# Reading a nanobody interface on a DUF7053 protein, edit by edit

The target is a DUF7053 domain-containing protein from the Dothideales fungi, and the sequence used here may be just one domain of it.

Target sequence: MFDSSFSYSSEQPLSRGASDAIALRLMHDMDVIMHLNPDCKGIKLVSDPSAIPQEYKVEDSLAFVPKKLWSGGVWYTAFFKPVEDGCDITIQAPGGFTSTNKWRLVRKPDGTRVISITSDAKCSKTFAYFVKKFLETQHGQLQRTFNERVEAVARPGIPRRRSSMPRSFRTMGSARDMVAA

Starting nanobody (VHH, 124 residues): DVQLVESGGGLVQPGGSLRLSCAASGRTFSLYAMGWFRQAPGKEREFIGAISWSGGSTYYAVSEKGRFTISRDNSKNTLYLQMNSLRPEDTAVYYCAAAVGELRLGDEELVDYWGQGTLVTVSS

Structure prediction before any mutation:
Amino acid sequence: MFDSSFSYSSEQPLSRGASDAIALRLMHDMDVIMHLNPDCKGIKLVSDPSAIPQEYKVEDSLAFVPKKLWSGGVWYTAFFKPVEDGCDITIQAPGGFTSTNKWRLVRKPDGTRVISITSDAKCSKTFAYFVKKFLETQHGQLQRTFNERVEAVARPGIPRRRSSMPRSFRTMGSARDMVAA
Amino acid sequence: DVQLVESGGGLVQPGGSLRLSCAASGRTFSLYAMGWFRQAPGKEREFIGAISWSGGSTYYAVSEKGRFTISRDNSKNTLYLQMNSLRPEDTAVYYCAAAVGELRLGDEELVDYWGQGTLVTVSS
């Protein structure tokens, strides 16, 4: 087996305008997280929405692979697991590529908050150099794009919760309770 | 702020079809997951379904599976609900909802903005 394994971790300050709750709501949204990657062409949930992890099929352009070698998109499987302070995303792609990507909102001892991403990847030796370079660049772009979305959502006048609408009892006691668990 | 205005409600006969629209203003439509809820007279509000911000994933309450279709057009800042095979028990006020994060489980506590509602009456 000719596989390479490597890990890369990075952090970037969370936008000062964002509350922890808003940041976590966005980290718990797989559609948001995956589309921070401009190469993501789309996602499709294929498991029950209440499953942990959720299973998705994802289409990606593979921009880090030269177009001369691969000119189409690829479909891969992604598993999404929300956790209290972030999410875990596991990728399984053709050709033996796998990765686990852990997003965390971390509060430093000095009170600053950071968006932390830790990636552990395995791929064939043929692609190892490109994958390593891609991960070293990708984290910063993802973190900056996340902050831009957080800033857009956190603009003044967006309420956390509107108190005028009571929770539906029937919805809670039916399919929604099954899905929410 | 985001303002949500539903339209397309009205009187329809059983077995008929109706398409609801929810127009959003405020230039933030594409930042939100969107959903539809309804409240029949004397009943609690119930979740119908939701759609992700990109439109790539849709989710429906089990009881509404197959008759209703949710879609969105981000270029027109509009959410849609296509309702087919309508029954008298579908008579309700239908509400558009927007949420910062995901809304796929229909948790009303996560809704950030509600529309004023549009009445659908299915006469038997």

The site on the target includes helical stretches around Arg25, Asp31 and Val153, strands around Leu45 and Tyr56, and the C-terminal tail. Numbering is sequential along each chain and follows no antibody scheme.

All structures and binding outcomes here are computed predictions rather than measurements. Each variant edits the binder and is compared with the current lead, initially the starting nanobody.

## p.Asp112Ala

How would you summarise the effect of p.Asp112Ala on binding?

Prediction: Greatly reduced binding.

Asp112, in the binder's CDR3 loop, forms a salt bridge with target Arg25. Alanine has no charge to offer, and the variant cannot be placed confidently on the target. This suggests that the charge pair anchors the loop.

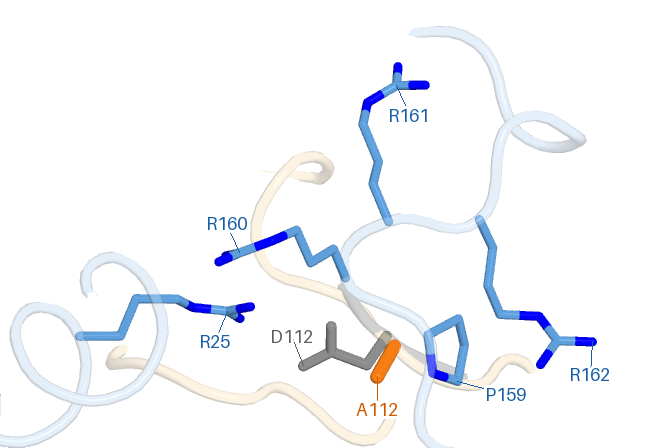
The p.Asp112Ala edit is overlaid on the earlier pose near target Arg25 and Arg160, with the old side chain gray, the new one orange and target residues blue. Dashes in these pictures mark polar contacts in a single prediction; the text counts only contacts that most of the models share.

## p.Trp53Arg

Is p.Trp53Arg a neutral change as far as binding goes?

Prediction: No, it is highly detrimental.

In CDR2, Trp53 hydrogen-bonds to target Asp31 and rests against that residue, Val32, His35 and Arg149. With arginine, no reliable binding arrangement emerges. Although it could pair with the aspartate, it probably fits poorly as a flexible, positive group beside target Arg149.

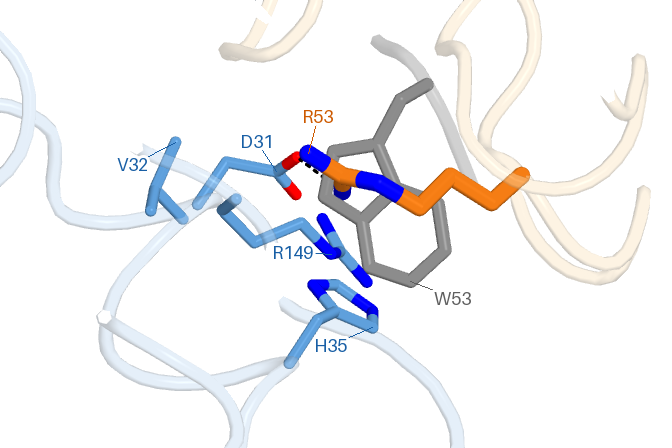
The p.Trp53Arg edit is shown with target Asp31, Val32, His35 and Arg149.

## p.Asp112Trp

You need a binder at least as good as the current lead. Does p.Asp112Trp clear that bar?

Prediction: No, it falls far short.

The CDR3 carboxylate that pairs with target Arg25 is again removed, and the binder's placement becomes uncertain. Since neither a small nor a large neutral residue substitutes, the missing charge is the likely cause.

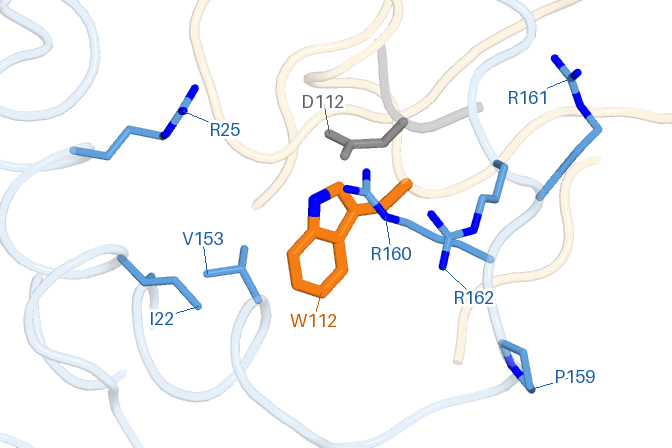
The p.Asp112Trp edit is shown with target Ile22, Arg25, Val153 and Arg160.

## p.Ser30Met

Does binding get worse or better with p.Ser30Met?

Prediction: Worse, most likely.

Ser30 in CDR1 uses its backbone to hydrogen-bond with target Arg149. Methionine only grazes that arginine, and the binder shifts. Methionine has the same backbone, so its longer side chain presumably disturbs the bond indirectly, by changing how the loop sits.

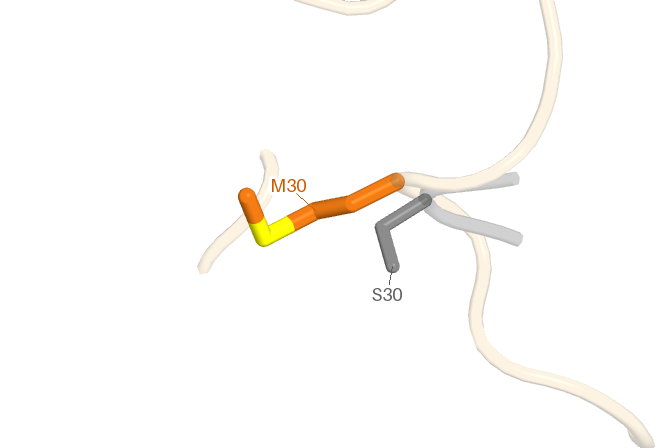
The p.Ser30Met edit is shown with no target residue near enough to draw.

## p.Val100Tyr

Is p.Val100Tyr expected to strengthen or weaken binding?

Prediction: It weakens binding sharply.

Val100 in CDR3 nestles against target Leu26 and Val153. Tyrosine yields no trustworthy model of the complex. A compact, branched side chain suits these hydrophobic neighbours, whereas a long ring with a polar tip may not find room.

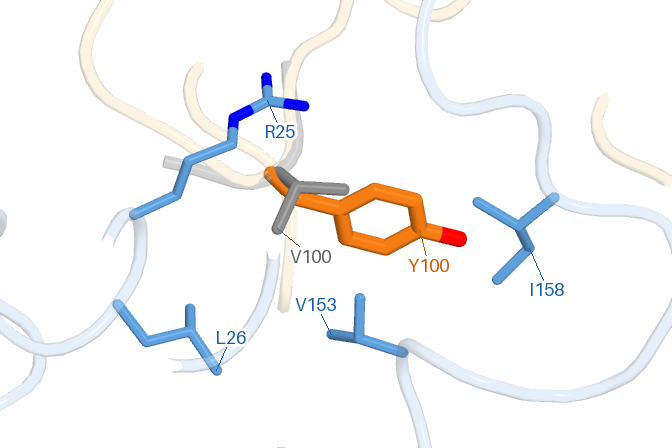
The p.Val100Tyr edit is overlaid on the earlier pose beside target Arg25, Leu26, Val153 and Ile158.

## p.Gly106Trp

Does p.Gly106Trp leave binding unchanged?

Prediction: No, binding goes down.

Gly106 in CDR3 has no consistent target partner, and tryptophan merely brushes target Met178. The binder moves, bringing its Phe47 against target Met178 and its Thr58 into a backbone hydrogen bond with target Ala181. These gains do not explain the decline; the loop may need glycine's flexibility.

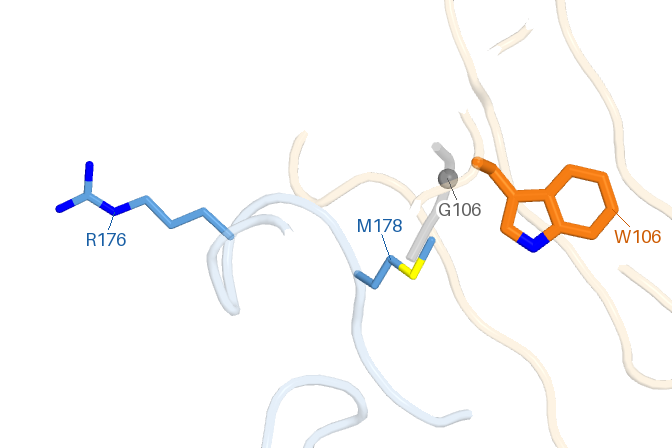
The p.Gly106Trp edit is shown with target Arg176 and Met178.

## p.Ser52His

What is the binding consequence of p.Ser52His?

Prediction: Severely reduced binding.

Ser52 in CDR2 sits against target Asp31. With histidine, the binder has no dependable position on the target. Serine can approach a carboxylate closely, and a rigid imidazole ring plausibly obstructs that approach.

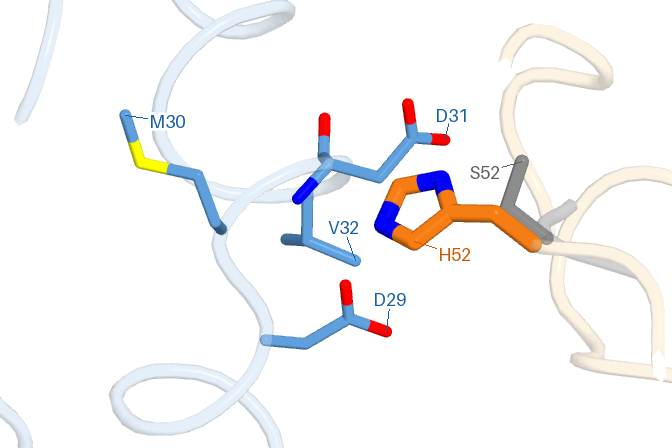
The p.Ser52His edit is overlaid on the earlier pose beside target Asp29, Met30, Asp31 and Val32.

## p.Trp53Phe

Is p.Trp53Phe neutral for binding?

Prediction: No, it is beneficial, and this variant becomes the current lead.

Phenylalanine keeps the CDR2 packing against target Asp31, Val32, His35 and Arg149. Tryptophan's hydrogen bonds give way to one from the residue's backbone to target Asp31.

The binder resettles and loses the bond from its Ser30 to target Arg149. However, its Phe47 and Leu105 now meet target Met178, and its Val62 meets target Val179. The smaller ring seems to cover the same patch while allowing a better overall fit.

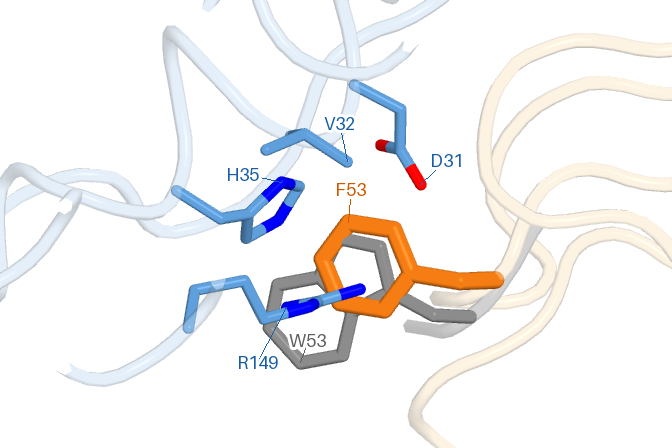
The p.Trp53Phe edit is shown with target Asp31, Val32, His35 and Arg149.

## p.Tyr32Val

Does p.Tyr32Val at least match the current lead, which now carries Phe53?

Prediction: No, it falls short.

Tyr32 in CDR1 only skims target Val153, and valine makes no lasting contact. Binder Ser54 gains packing with target His35, but binder Arg27 and Glu102 lose hydrogen bonds to target Ala152 and Asp29, respectively, and binder Val62 leaves target Val179. The tyrosine may therefore support the surrounding loops.

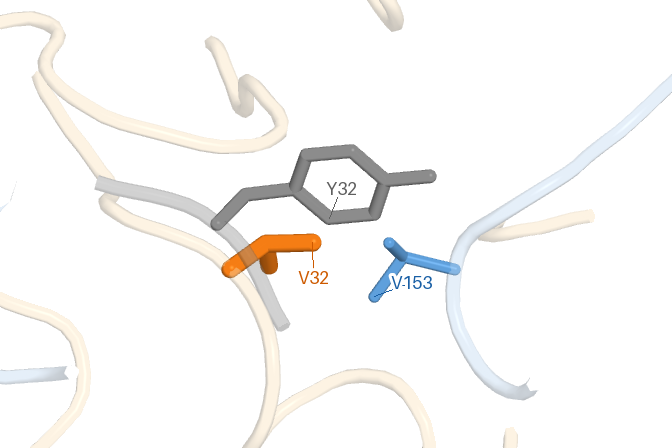
The p.Tyr32Val edit is shown with target Val153.

## p.Leu31Asp

Would you expect worse or better binding from p.Leu31Asp?

Prediction: Much worse, most likely.

Leu31 in CDR1 lies against target Arg149, Ala152 and Val153, and its backbone hydrogen-bonds to that arginine. Aspartate leaves the modelled complex uncertain. Burying a charge against alanine and valine probably costs more than any attraction to the arginine repays.

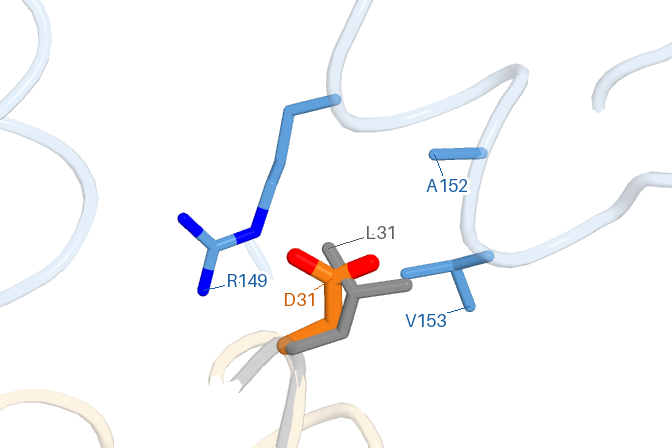
The p.Leu31Asp edit is overlaid on the earlier pose beside target Arg149, Ala152 and Val153.

## p.Phe53Ile

Does p.Phe53Ile strengthen or weaken binding?

Prediction: It weakens binding greatly.

Where phenylalanine packs well, isoleucine makes only glancing contact with target Asp29, Asp31, Val32 and Arg149. The binder shifts, and its Arg27, Ser52 and Glu102 lose hydrogen bonds to the target. Hydrophobicity alone appears insufficient at this CDR2 position, which seems to need a flat aromatic face.

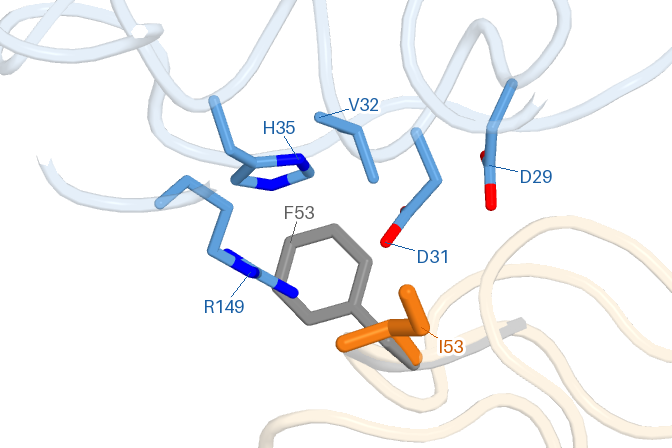
The p.Phe53Ile edit is shown with target Asp29, Asp31, Val32, His35 and Arg149.

## p.Ser57Ile

Does binding stay the same with p.Ser57Ile?

Prediction: No, binding goes up, and Ile57 joins Phe53 in the current lead.

Ser57 in CDR2 hardly reaches target Ile43, Lys44, Leu45 and Tyr56. Isoleucine settles against Ile43, Leu45 and Tyr56 on these target strands. Covering this largely nonpolar surface probably outweighs the lost packing between binder Val62 and target Val179.

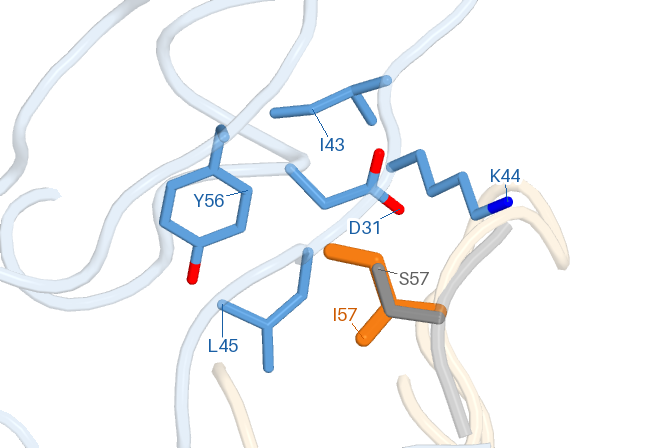
The p.Ser57Ile edit is shown with target Ile43, Lys44, Leu45 and Tyr56.

## p.Ser52Arg

How would you sum up what p.Ser52Arg does to binding?

Prediction: Reduced binding.

In the current lead, binder Ser52 hydrogen-bonds to target Asp31. Arginine still touches that aspartate but bonds to target Tyr56 instead, with no salt bridge. The binder moves, separating its Leu31 from target Arg149 and its Tyr59 from target Leu45. As with histidine, bulk seems to disrupt a close CDR2 fit.

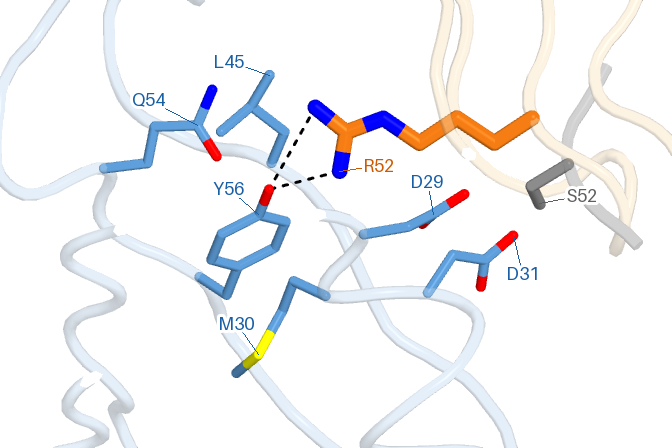
The p.Ser52Arg edit is shown with target Asp29, Asp31, Leu45 and Tyr56.

## p.Leu31Asp in the Ile57 background

With Ile57 in the binder, is the p.Leu31Asp variant at least as good as the current lead?

Prediction: No, it falls below that bar.

Leucine contacts target Arg149, Ala152 and Val153, while aspartate retains only Val153. The penalty is milder than before, perhaps because binder Ile57 helps hold the complex together, but both comparisons favor the nonpolar side chain.

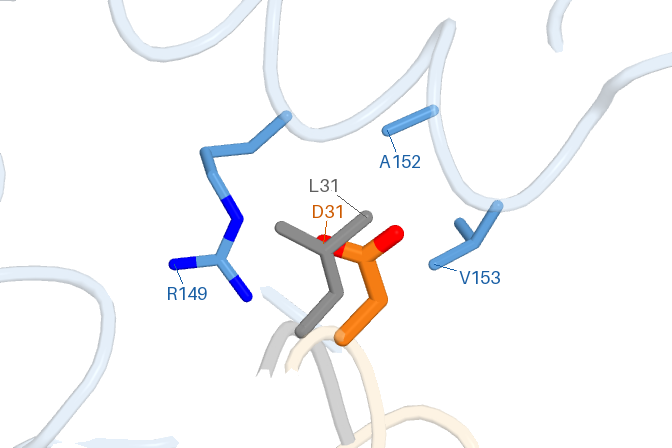
The p.Leu31Asp edit is shown with target Arg149, Ala152 and Val153.

## p.Ser54Tyr

Is binding worse or better with p.Ser54Tyr?

Prediction: Far worse, most likely.

Ser54 in CDR2 holds target Asp31 through both backbone and side-chain hydrogen bonds. Tyrosine keeps the backbone bond, leans on target Asp31 and His35, and bonds to target Arg149. Yet the binder shifts, and its Phe53 loses packing with target Asp31 and His35.

A close approach of like charges, binder Glu102 and target Asp29, also disappears. That relief apparently cannot offset losing serine's hydroxyl bond and displacing the neighbouring ring.

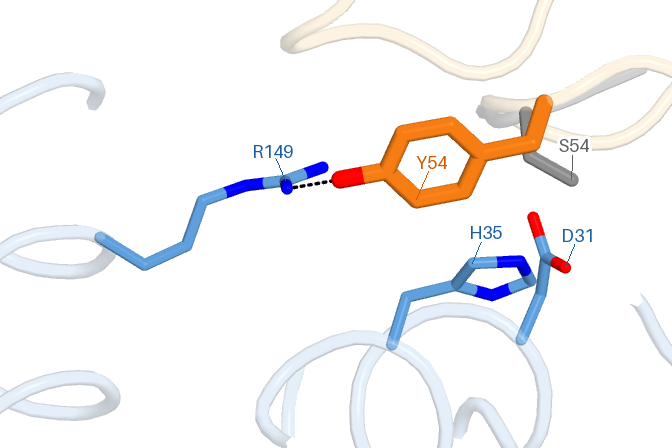
The p.Ser54Tyr edit is shown with target Asp31, His35 and Arg149.

## p.Tyr32Asn

Is binding unchanged by p.Tyr32Asn?

Prediction: No, binding drops steeply.

Binder Tyr32 now rests on target Val153, a contact asparagine does not maintain. Binder Thr28 gains contact with target Ala152, but binder Phe53 parts from target Arg149 and binder Glu102 from target Asp29. Together with the valine result, this suggests that the CDR1 ring helps organise neighbouring loops.

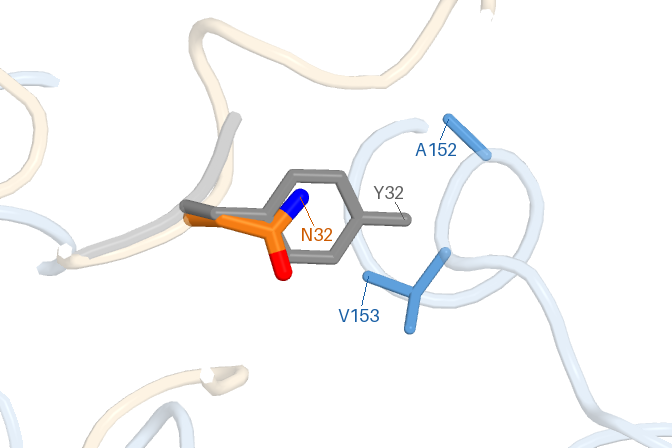
The p.Tyr32Asn edit is shown with target Ala152 and Val153.

## The design carrying p.Trp53Phe + p.Ser57Ile

The best design overall is p.Trp53Phe + p.Ser57Ile. Its predicted binding is far better than that of the starting nanobody, and its interface is modelled with confidence.

Final sequence: DVQLVESGGGLVQPGGSLRLSCAASGRTFSLYAMGWFRQAPGKEREFIGAISFSGGITYYAVSEKGRFTISRDNSKNTLYLQMNSLRPEDTAVYYCAAAVGELRLGDEELVDYWGQGTLVTVSS

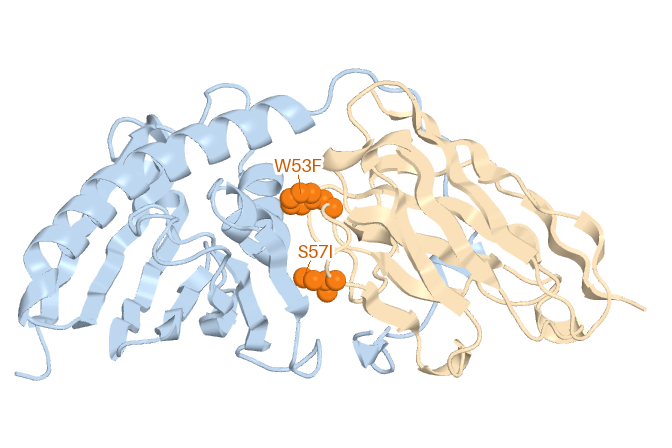
The whole complex is shown with the target pale blue, the binder pale orange and the side chains of p.Trp53Phe + p.Ser57Ile as orange spheres.

## What this target wants from a binder

In CDR2, the predictions favor an aromatic ring flanked by small polar residues. Phenylalanine is the best residue tried at binder position 53, covering target Asp31, Val32, His35 and Arg149, while binder Ser52 and Ser54 hydrogen-bond to target Asp31. At binder position 57, hydrophobic isoleucine suits the strand surface of target Ile43, Leu45 and Tyr56.

Around target Val153, they favor nonpolar packing from binder Leu31, the ring of Tyr32 and a compact Val100. They also favor a negative charge at binder position 112, where aspartate pairs with target Arg25 and Arg160 in the final model. Binder Thr58, Tyr60 and Val62 add backbone hydrogen bonds to the target's tail, although no variant tests those positions.

The predictions argue against bulky replacements at binder positions 30, 52, 54, 100 and 106, against aspartate at 31, and against removing the ring at 32 or 53 or the charge at 112. Extra contacts alone do not ensure better predicted binding, especially when they displace existing ones.